Client: The target is a bacterial DUF2750 domain-containing protein.

Target sequence: MKISQKQLEAVTALPGPKRYRHFVKVVADQEKVWGLYNNGWALAATNDENLTVFPVWPALEYAELCRASTWPDCTPKPIEIDEFIGTVIPELREEGIKLCIFCLANNRGVVPEYDEFLNDLNSALAQYE

Starting minibinder: MKEKIVRFRSENSGRIREATIFKDDDGSAFIPFVASLRDREEQIEIIEEAIKHIDEDDWEDVN

The predicted pose of the binder on its target:
Amino acid sequence: MKISQKQLEAVTALPGPKRYRHFVKVVADQEKVWGLYNNGWALAATNDENLTVFPVWPALEYAELCRASTWPDCTPKPIEIDEFIGTVIPELREEGIKLCIFCLANNRGVVPEYDEFLNDLNSALAQYE
Amino acid sequence: MKEKIVRFRSENSGRIREATIFKDDDGSAFIPFVASLRDREEQIEIIEEAIKHIDEDDWEDVN
């Protein structure tokens, strides 16, 4: 689905909790998540704790904003919802990597607890049954 | 905000690896990089190498 410039500006202006809710709705509807990839996945860390995050976006256009500023050699890459829930998330949990939901260049986004996130996502997916 | 790029040869893989460091005025740093999700040893190697360079004075301003 193509995102208008007006929608892109409006959604990126939302605070983190609202971007999180937007992410869950869009991902449940489109049944895919976007990451950044270049012979490996984009990740990020901080210097004040052992936190490594896997950033994800609800659409190509939002991933592209962060790609340009932060991971310029990467390409946006979709992950189908079944692969995300069934393979990617278990692997991230095993490795101690957290999700960063809807990261922006000037606002890092939400880092949810996995069980809470999966409950929210599965609830949203059930609306389409 | 300031940035620099750290490049080094990984002891784990023998490959050249890269991380970017963004540092704010309060000393907090954000370290984007690329790695395999299953290669935790190399992820840690990249992060630890980047952290060694946080207190250096060779930064560039972000425009």

Consultant: All structures and effects discussed here are model predictions, untested by experiment.

Client: What do S28->H and V34->K do? Both sit on the binder's third strand, where S28 grazes target N47 and V34 rests on target G40.

Consultant: They are predicted to impair binding sharply. H28 reaches target R108, and K34 contacts target N38 and C74 and forms a salt bridge with D73. However, binder G27 and A29 lose backbone hydrogen bonds to target N47, which may outweigh those gains.

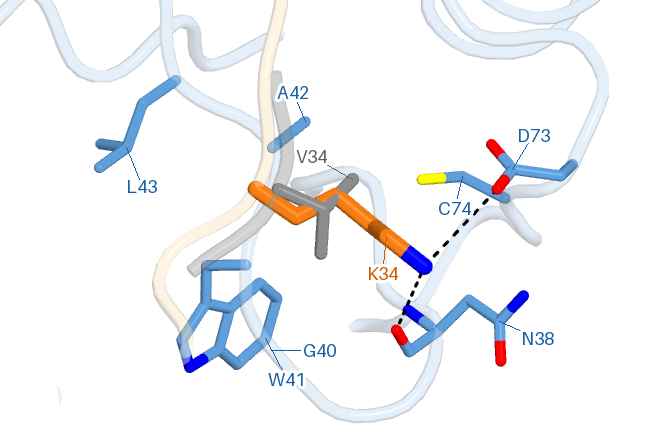
V34->K near target N38, G40, D73 and C74, with the old side chain gray, the new one orange and the target blue. Only one of the repeated predictions is pictured each time, with dashes for its possible hydrogen bonds; the text goes by what most predictions agree on, which may be fewer bonds.

Client: What about F30->Y and I54->S? Strand residue F30 packs against target A44 and R108, and helix residue I54 against target N47.

Consultant: Predicted binding is much weaker. Y30 shifts to target T46, and S54 has no lasting contact. Serine may be too small to replace isoleucine, though either edit could be responsible.

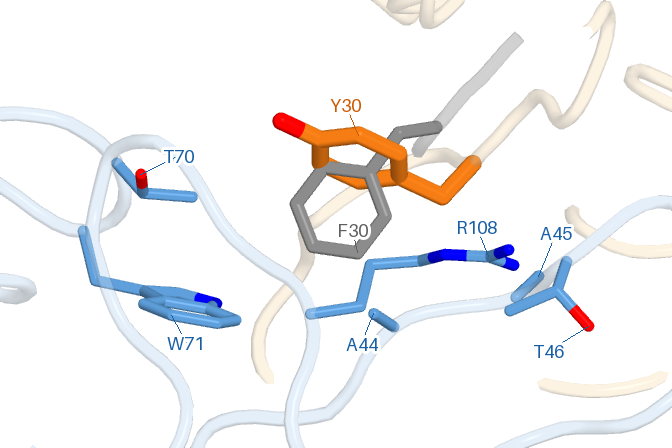
F30->Y near target A44, T46 and R108.

Client: And L37->V with R38->M, in the loop after that strand? L37 touches target W41, L43, F54, E91 and L92, while R38 forms a salt bridge with target E91.

Consultant: This design is predicted to impair binding severely. Neither new residue keeps a steady contact, so the loop probably loses both a hydrophobic anchor and a charge pair.

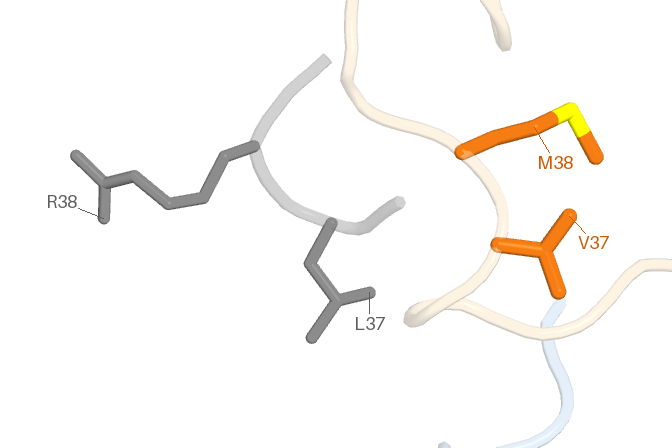
L37->V and R38->M, with the old binder laid onto the new pose.

Client: How about F33->W and I54->V? F33 packs against target L43 and A44, and its backbone hydrogen-bonds to L43 and W71. I54 meets target N47.

Consultant: A large loss of binding is predicted, and the binder finds no reliable placement. Tryptophan may be too bulky mid-strand, but there are no dependable contacts to support that.

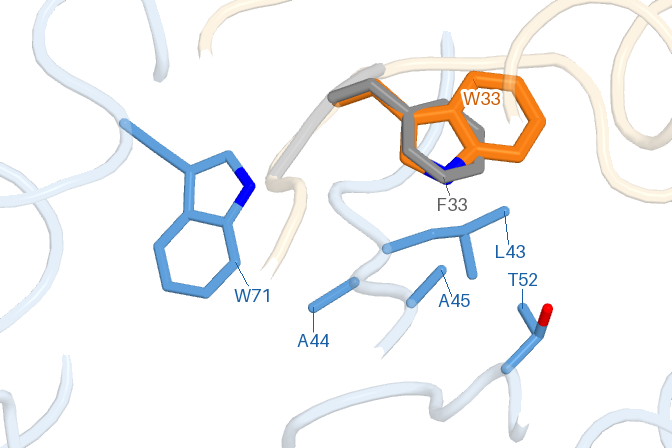
F33->W near target L43, A44 and W71.

Client: What happens with P32->R and A35->V? On the strand, P32 lies against target T70 and W71, and A35 pairs backbones with target W41.

Consultant: Again the prediction is far poorer binding, with no trustworthy arrangement of the complex. A long, charged arginine might fit badly beside target W71, although valine could also contribute.

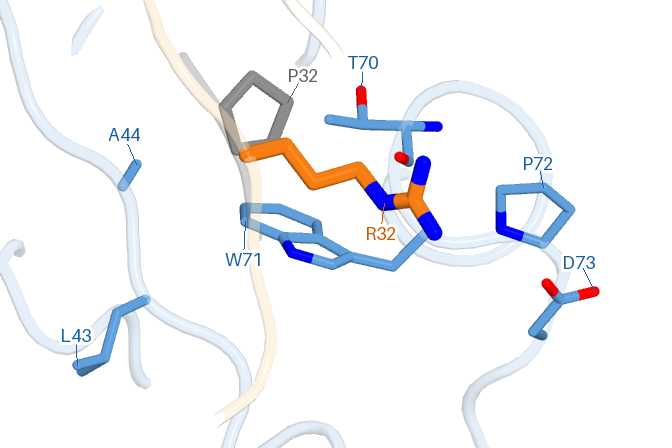
P32->R near target T70 and W71.

Client: Take G27->A with F33->L. G27 makes a backbone hydrogen bond to target N47, and F33 covers target L43 and A44.

Consultant: The pair is predicted to impair binding greatly. A27 loses its hydrogen bond, while L33 keeps the backbone bonds but no longer packs against target A44. Both losses plausibly loosen the strand.

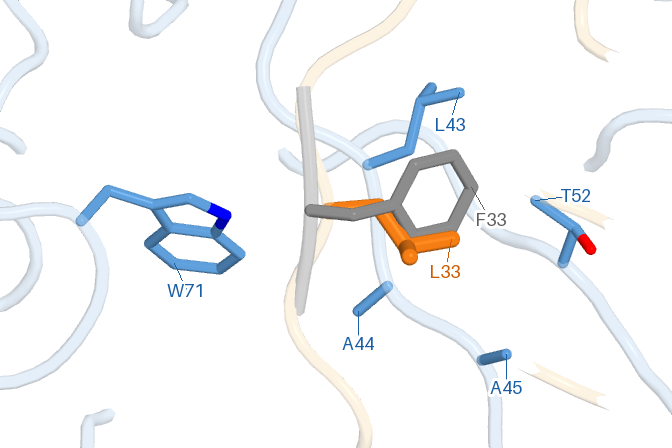
F33->L near target L43 and A44.

Client: What of F30->M and F33->Y? F30 touches target A44 and R108, and F33 touches target L43 and A44.

Consultant: Binding is expected to suffer heavily. M30 retains only target A44, while Y33 keeps the old contacts and adds target T52. Binder R38 and Q43 also lose packing, so the added hydroxyl or the lost ring may shift the fit.

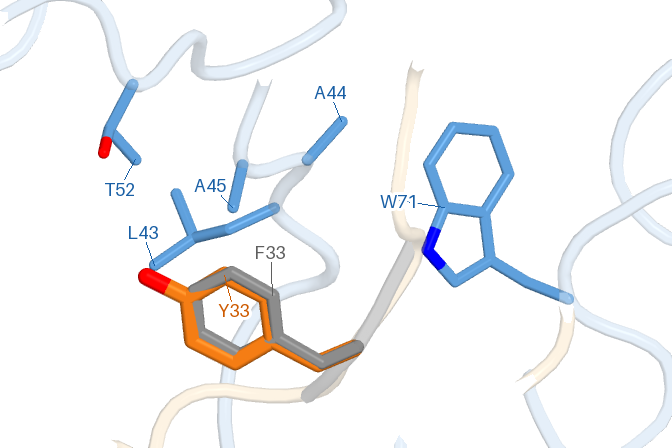
F33->Y near target L43, A44 and T52.

Client: And P32->A with Q43->R? P32 contacts target T70 and W71, while Q43, on the binder's helix, contacts target L43.

Consultant: These edits are predicted to improve binding, and this becomes the working design. A32 still touches target W71. R43 keeps target L43, adds I97 and forms a salt bridge with E95. Binder R40 also pairs with target E95, and binder F22 meets target T70. Positive charge probably suits this acidic spot, and alanine may ease the strand's geometry, but their contributions cannot be separated.

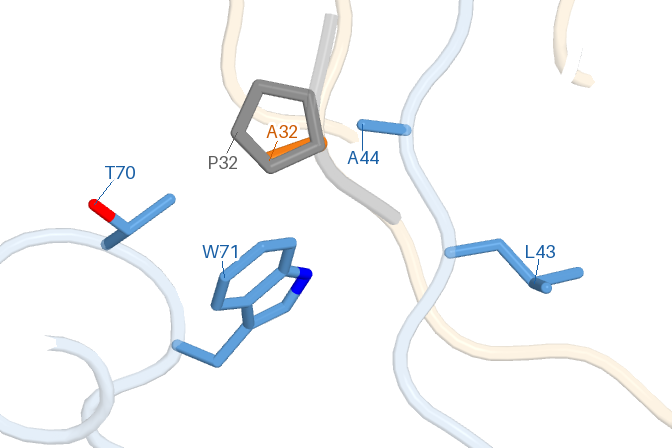
P32->A near target T70 and W71.

Client: From there, what do A35->L and L37->P do? A35 pairs backbones with target W41, and L37 touches target W41, L43, F54, E91 and L92.

Consultant: Predicted binding improves, so both edits join the working design. L35 preserves the pairing, and P37 sits against target W41, F54 and L92. Binder V34 gains target W41, while binder R43 gains target T52 but loses L43 and its salt bridge. Proline may stiffen the loop while still covering the hydrophobic patch, though leucine could share the credit.

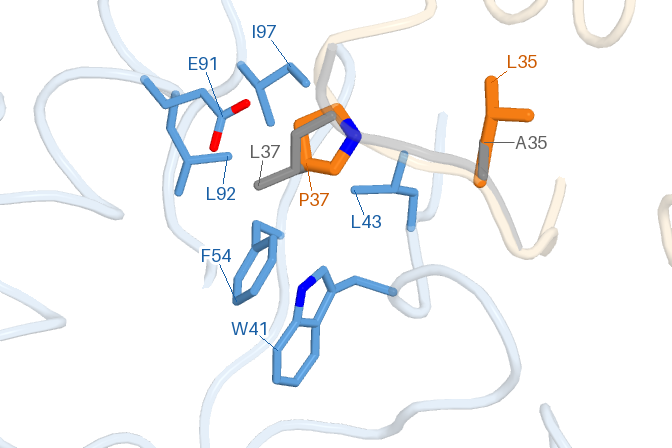
A35->L and L37->P near target W41, F54 and L92.

Client: What about F33->W with L35->I? F33 packs against target L43, and L35 pairs backbones with target W41.

Consultant: They are predicted to impair binding substantially. Both keep their backbone bonds, and W33 adds target A44, A45 and T52. Yet binder V34 loses target W41 and binder P37 loses target F54. The bigger ring or the branched isoleucine may displace the strand's end.

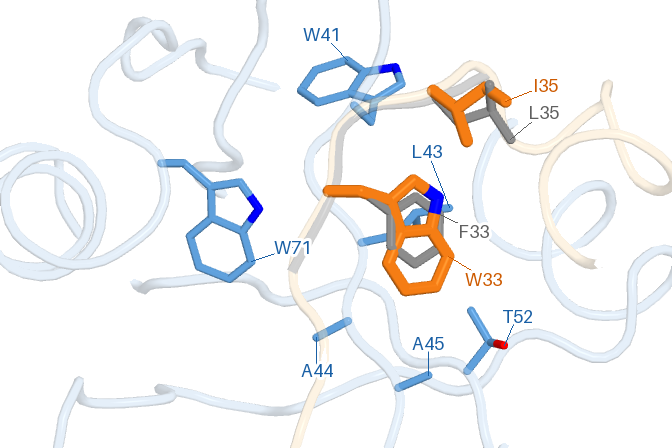
F33->W and L35->I near target W41, L43, A44, A45 and T52.

Client: How do F22->T and R40->H fare? F22, on the second strand, touches target T70. Helix residue R40 bonds to the backbone of target E94 and forms a salt bridge with E95.

Consultant: Weaker binding is predicted. T22 makes no steady contact, and H40 keeps only a hydrogen bond to target E95. Both shorter side chains probably cover too little of the target.

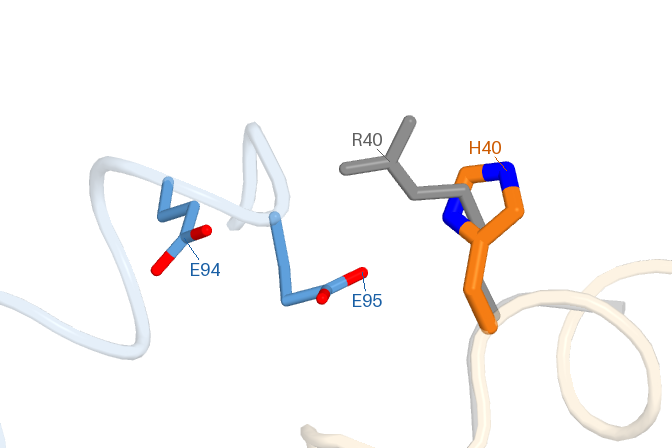
R40->H near target E94 and E95.

Client: And F22->M with R38->M? F22 rests on target T70, and R38 pairs with target E91.

Consultant: This combination is predicted to impair binding. M22 only brushes target S69. M38 gives up the salt bridge and settles against target W41, F54, L92 and I97, while binder P37 loses the first three. Methionine seems to displace an existing anchor rather than add one.

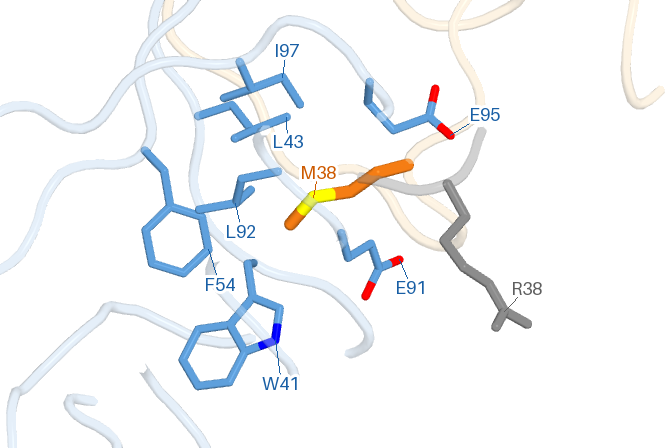
R38->M near target W41, F54, E91, L92 and I97.

Client: What follows from F33->D and R40->F? F33 lies against target L43, and R40 engages target E94 and E95.

Consultant: Predicted binding drops steeply, and no dependable complex emerges. Placing a charge against target L43 is probably costly, and phenylalanine cannot replace arginine's salt bridge.

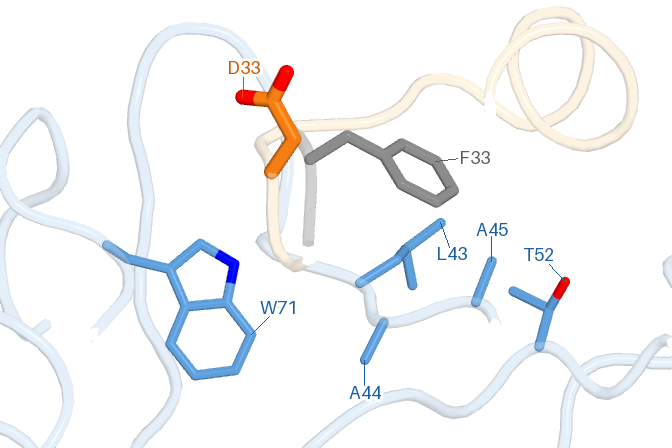
F33->D near target L43, A44 and W71.

Client: Consider F22->Y and F33->G. F22 contacts target T70, and F33 contacts target L43.

Consultant: They are predicted to impair binding drastically, leaving the binder's position uncertain. Glycine removes the packing side chain and makes a strand more flexible, so it is the likelier cause.

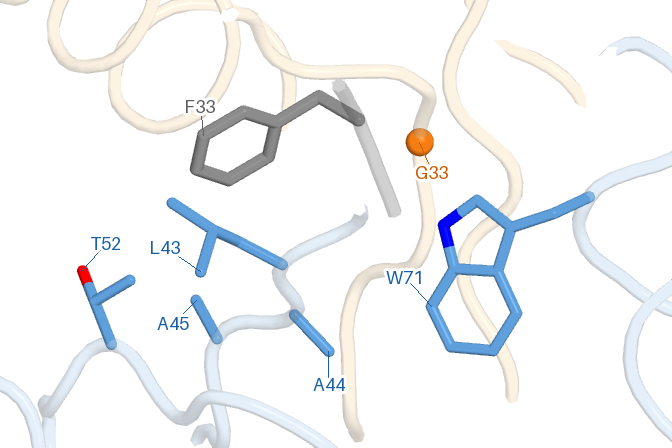
F33->G near target L43, A44 and W71.

Client: What about R38->H and R43->A? R38 pairs with target E91, while R43 packs against target T52 and I97 and bonds to the backbone of E95.

Consultant: The prediction is for poorer binding. H38 still hydrogen-bonds to target E91, but A43 has no lasting contact, and binder R40 loses its bond to target E94 and salt bridge to E95. Removing both arginines probably weakens the hold on this acidic helix.

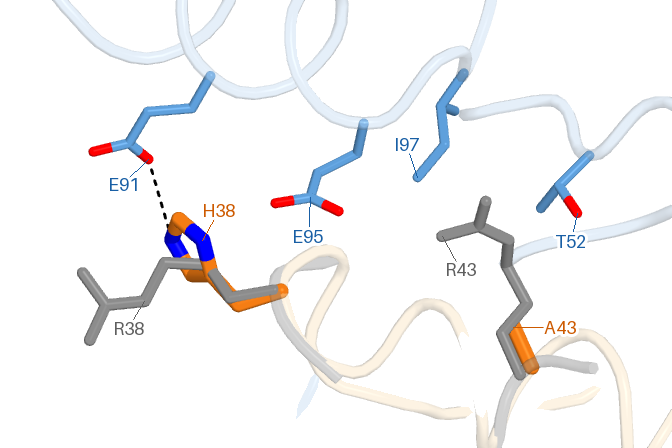
R38->H and R43->A near target T52, E91, E95 and I97.

Client: And R38->N with R40->Y? R38 has its salt bridge with target E91, and R40 its own with target E95.

Consultant: Predicted binding is essentially unchanged, and the working design stays. N38 makes no steady contact, and binder P37 loses target F54 and L92, but Y40 packs against target L43, L92, E95 and I97. Aromatic packing may compensate for the missing charge pairs.

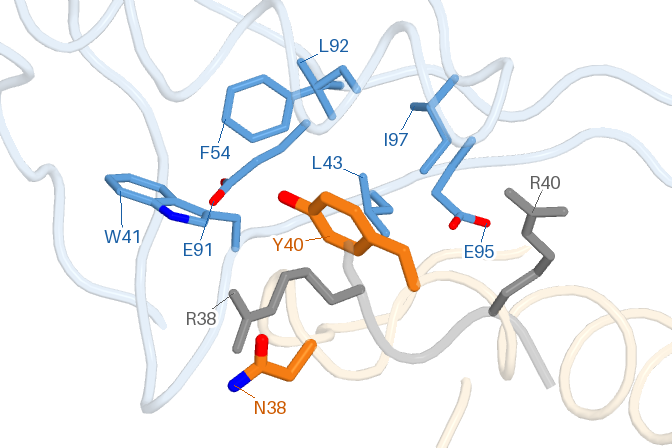
R38->N and R40->Y near target L43, E91, L92, E95 and I97.

Client: How about F30->V and P37->A? F30 now only skims target A44, A45 and T70, while P37 rests on target W41, F54 and L92.

Consultant: These are predicted to impair binding. V30 remains marginal, and A37 just grazes target L92, E95 and I97. Alanine probably leaves the hydrophobic patch underfilled.

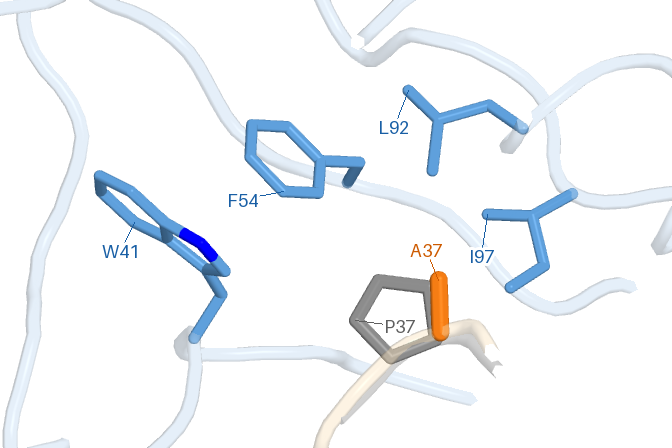
P37->A near target W41, F54, L92 and I97.

Client: What do M1->V and F33->L do? M1, at the binder's tip, brushes target A105, and F33 packs against target L43.

Consultant: Binding is expected to weaken. V1 has no steady contact, L33 keeps phenylalanine's contacts, and binder R43 loses target T52. These small changes do not clearly explain the result.

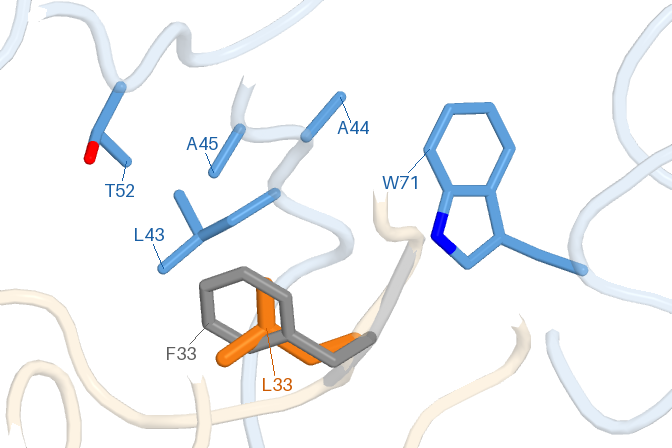
F33->L near target L43, A44 and T52.

Client: Which design is best overall?

Consultant: The working design carrying P32->A, A35->L, L37->P and Q43->R. It is predicted to bind far better than the start, with a confidently modelled interface.

Final sequence: MKEKIVRFRSENSGRIREATIFKDDDGSAFIAFVLSPRDREERIEIIEEAIKHIDEDDWEDVN

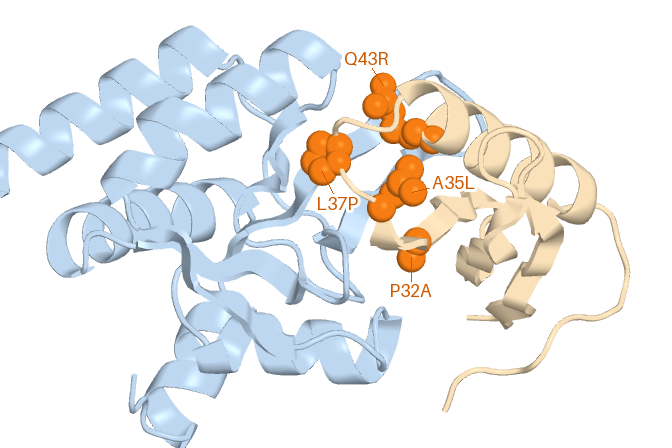
The final complex, with the target pale blue, the binder pale orange and side chains that differ from the start as orange spheres.

Client: So what does this target want from a binder?

Consultant: The predictions favor a strand running along the target's own, with binder I31, F33 and L35 pairing backbones with target A45, L43 and W41. Phenylalanine looks best at binder position 33: every design replacing it fares worse, though each includes a second edit. Small alanine suits position 32, beside target W71.

In the binder's loop, proline at 37 covers target W41, F54 and L92. Arginines at binder positions 38, 40 and 43 meet the target's acidic helix at E91, E94 and E95, although tyrosine at 40 with asparagine at 38 does about as well. Binder F22 adds hydrophobic packing against target T70, as I54 does against target N47.

The predictions argue against resizing or charging binder position 33, using alanine or valine at 37, and removing arginines without compensating packing. They also discourage new contacts that come at the expense of the strand's hydrogen bonds or the loop's hydrophobic anchor.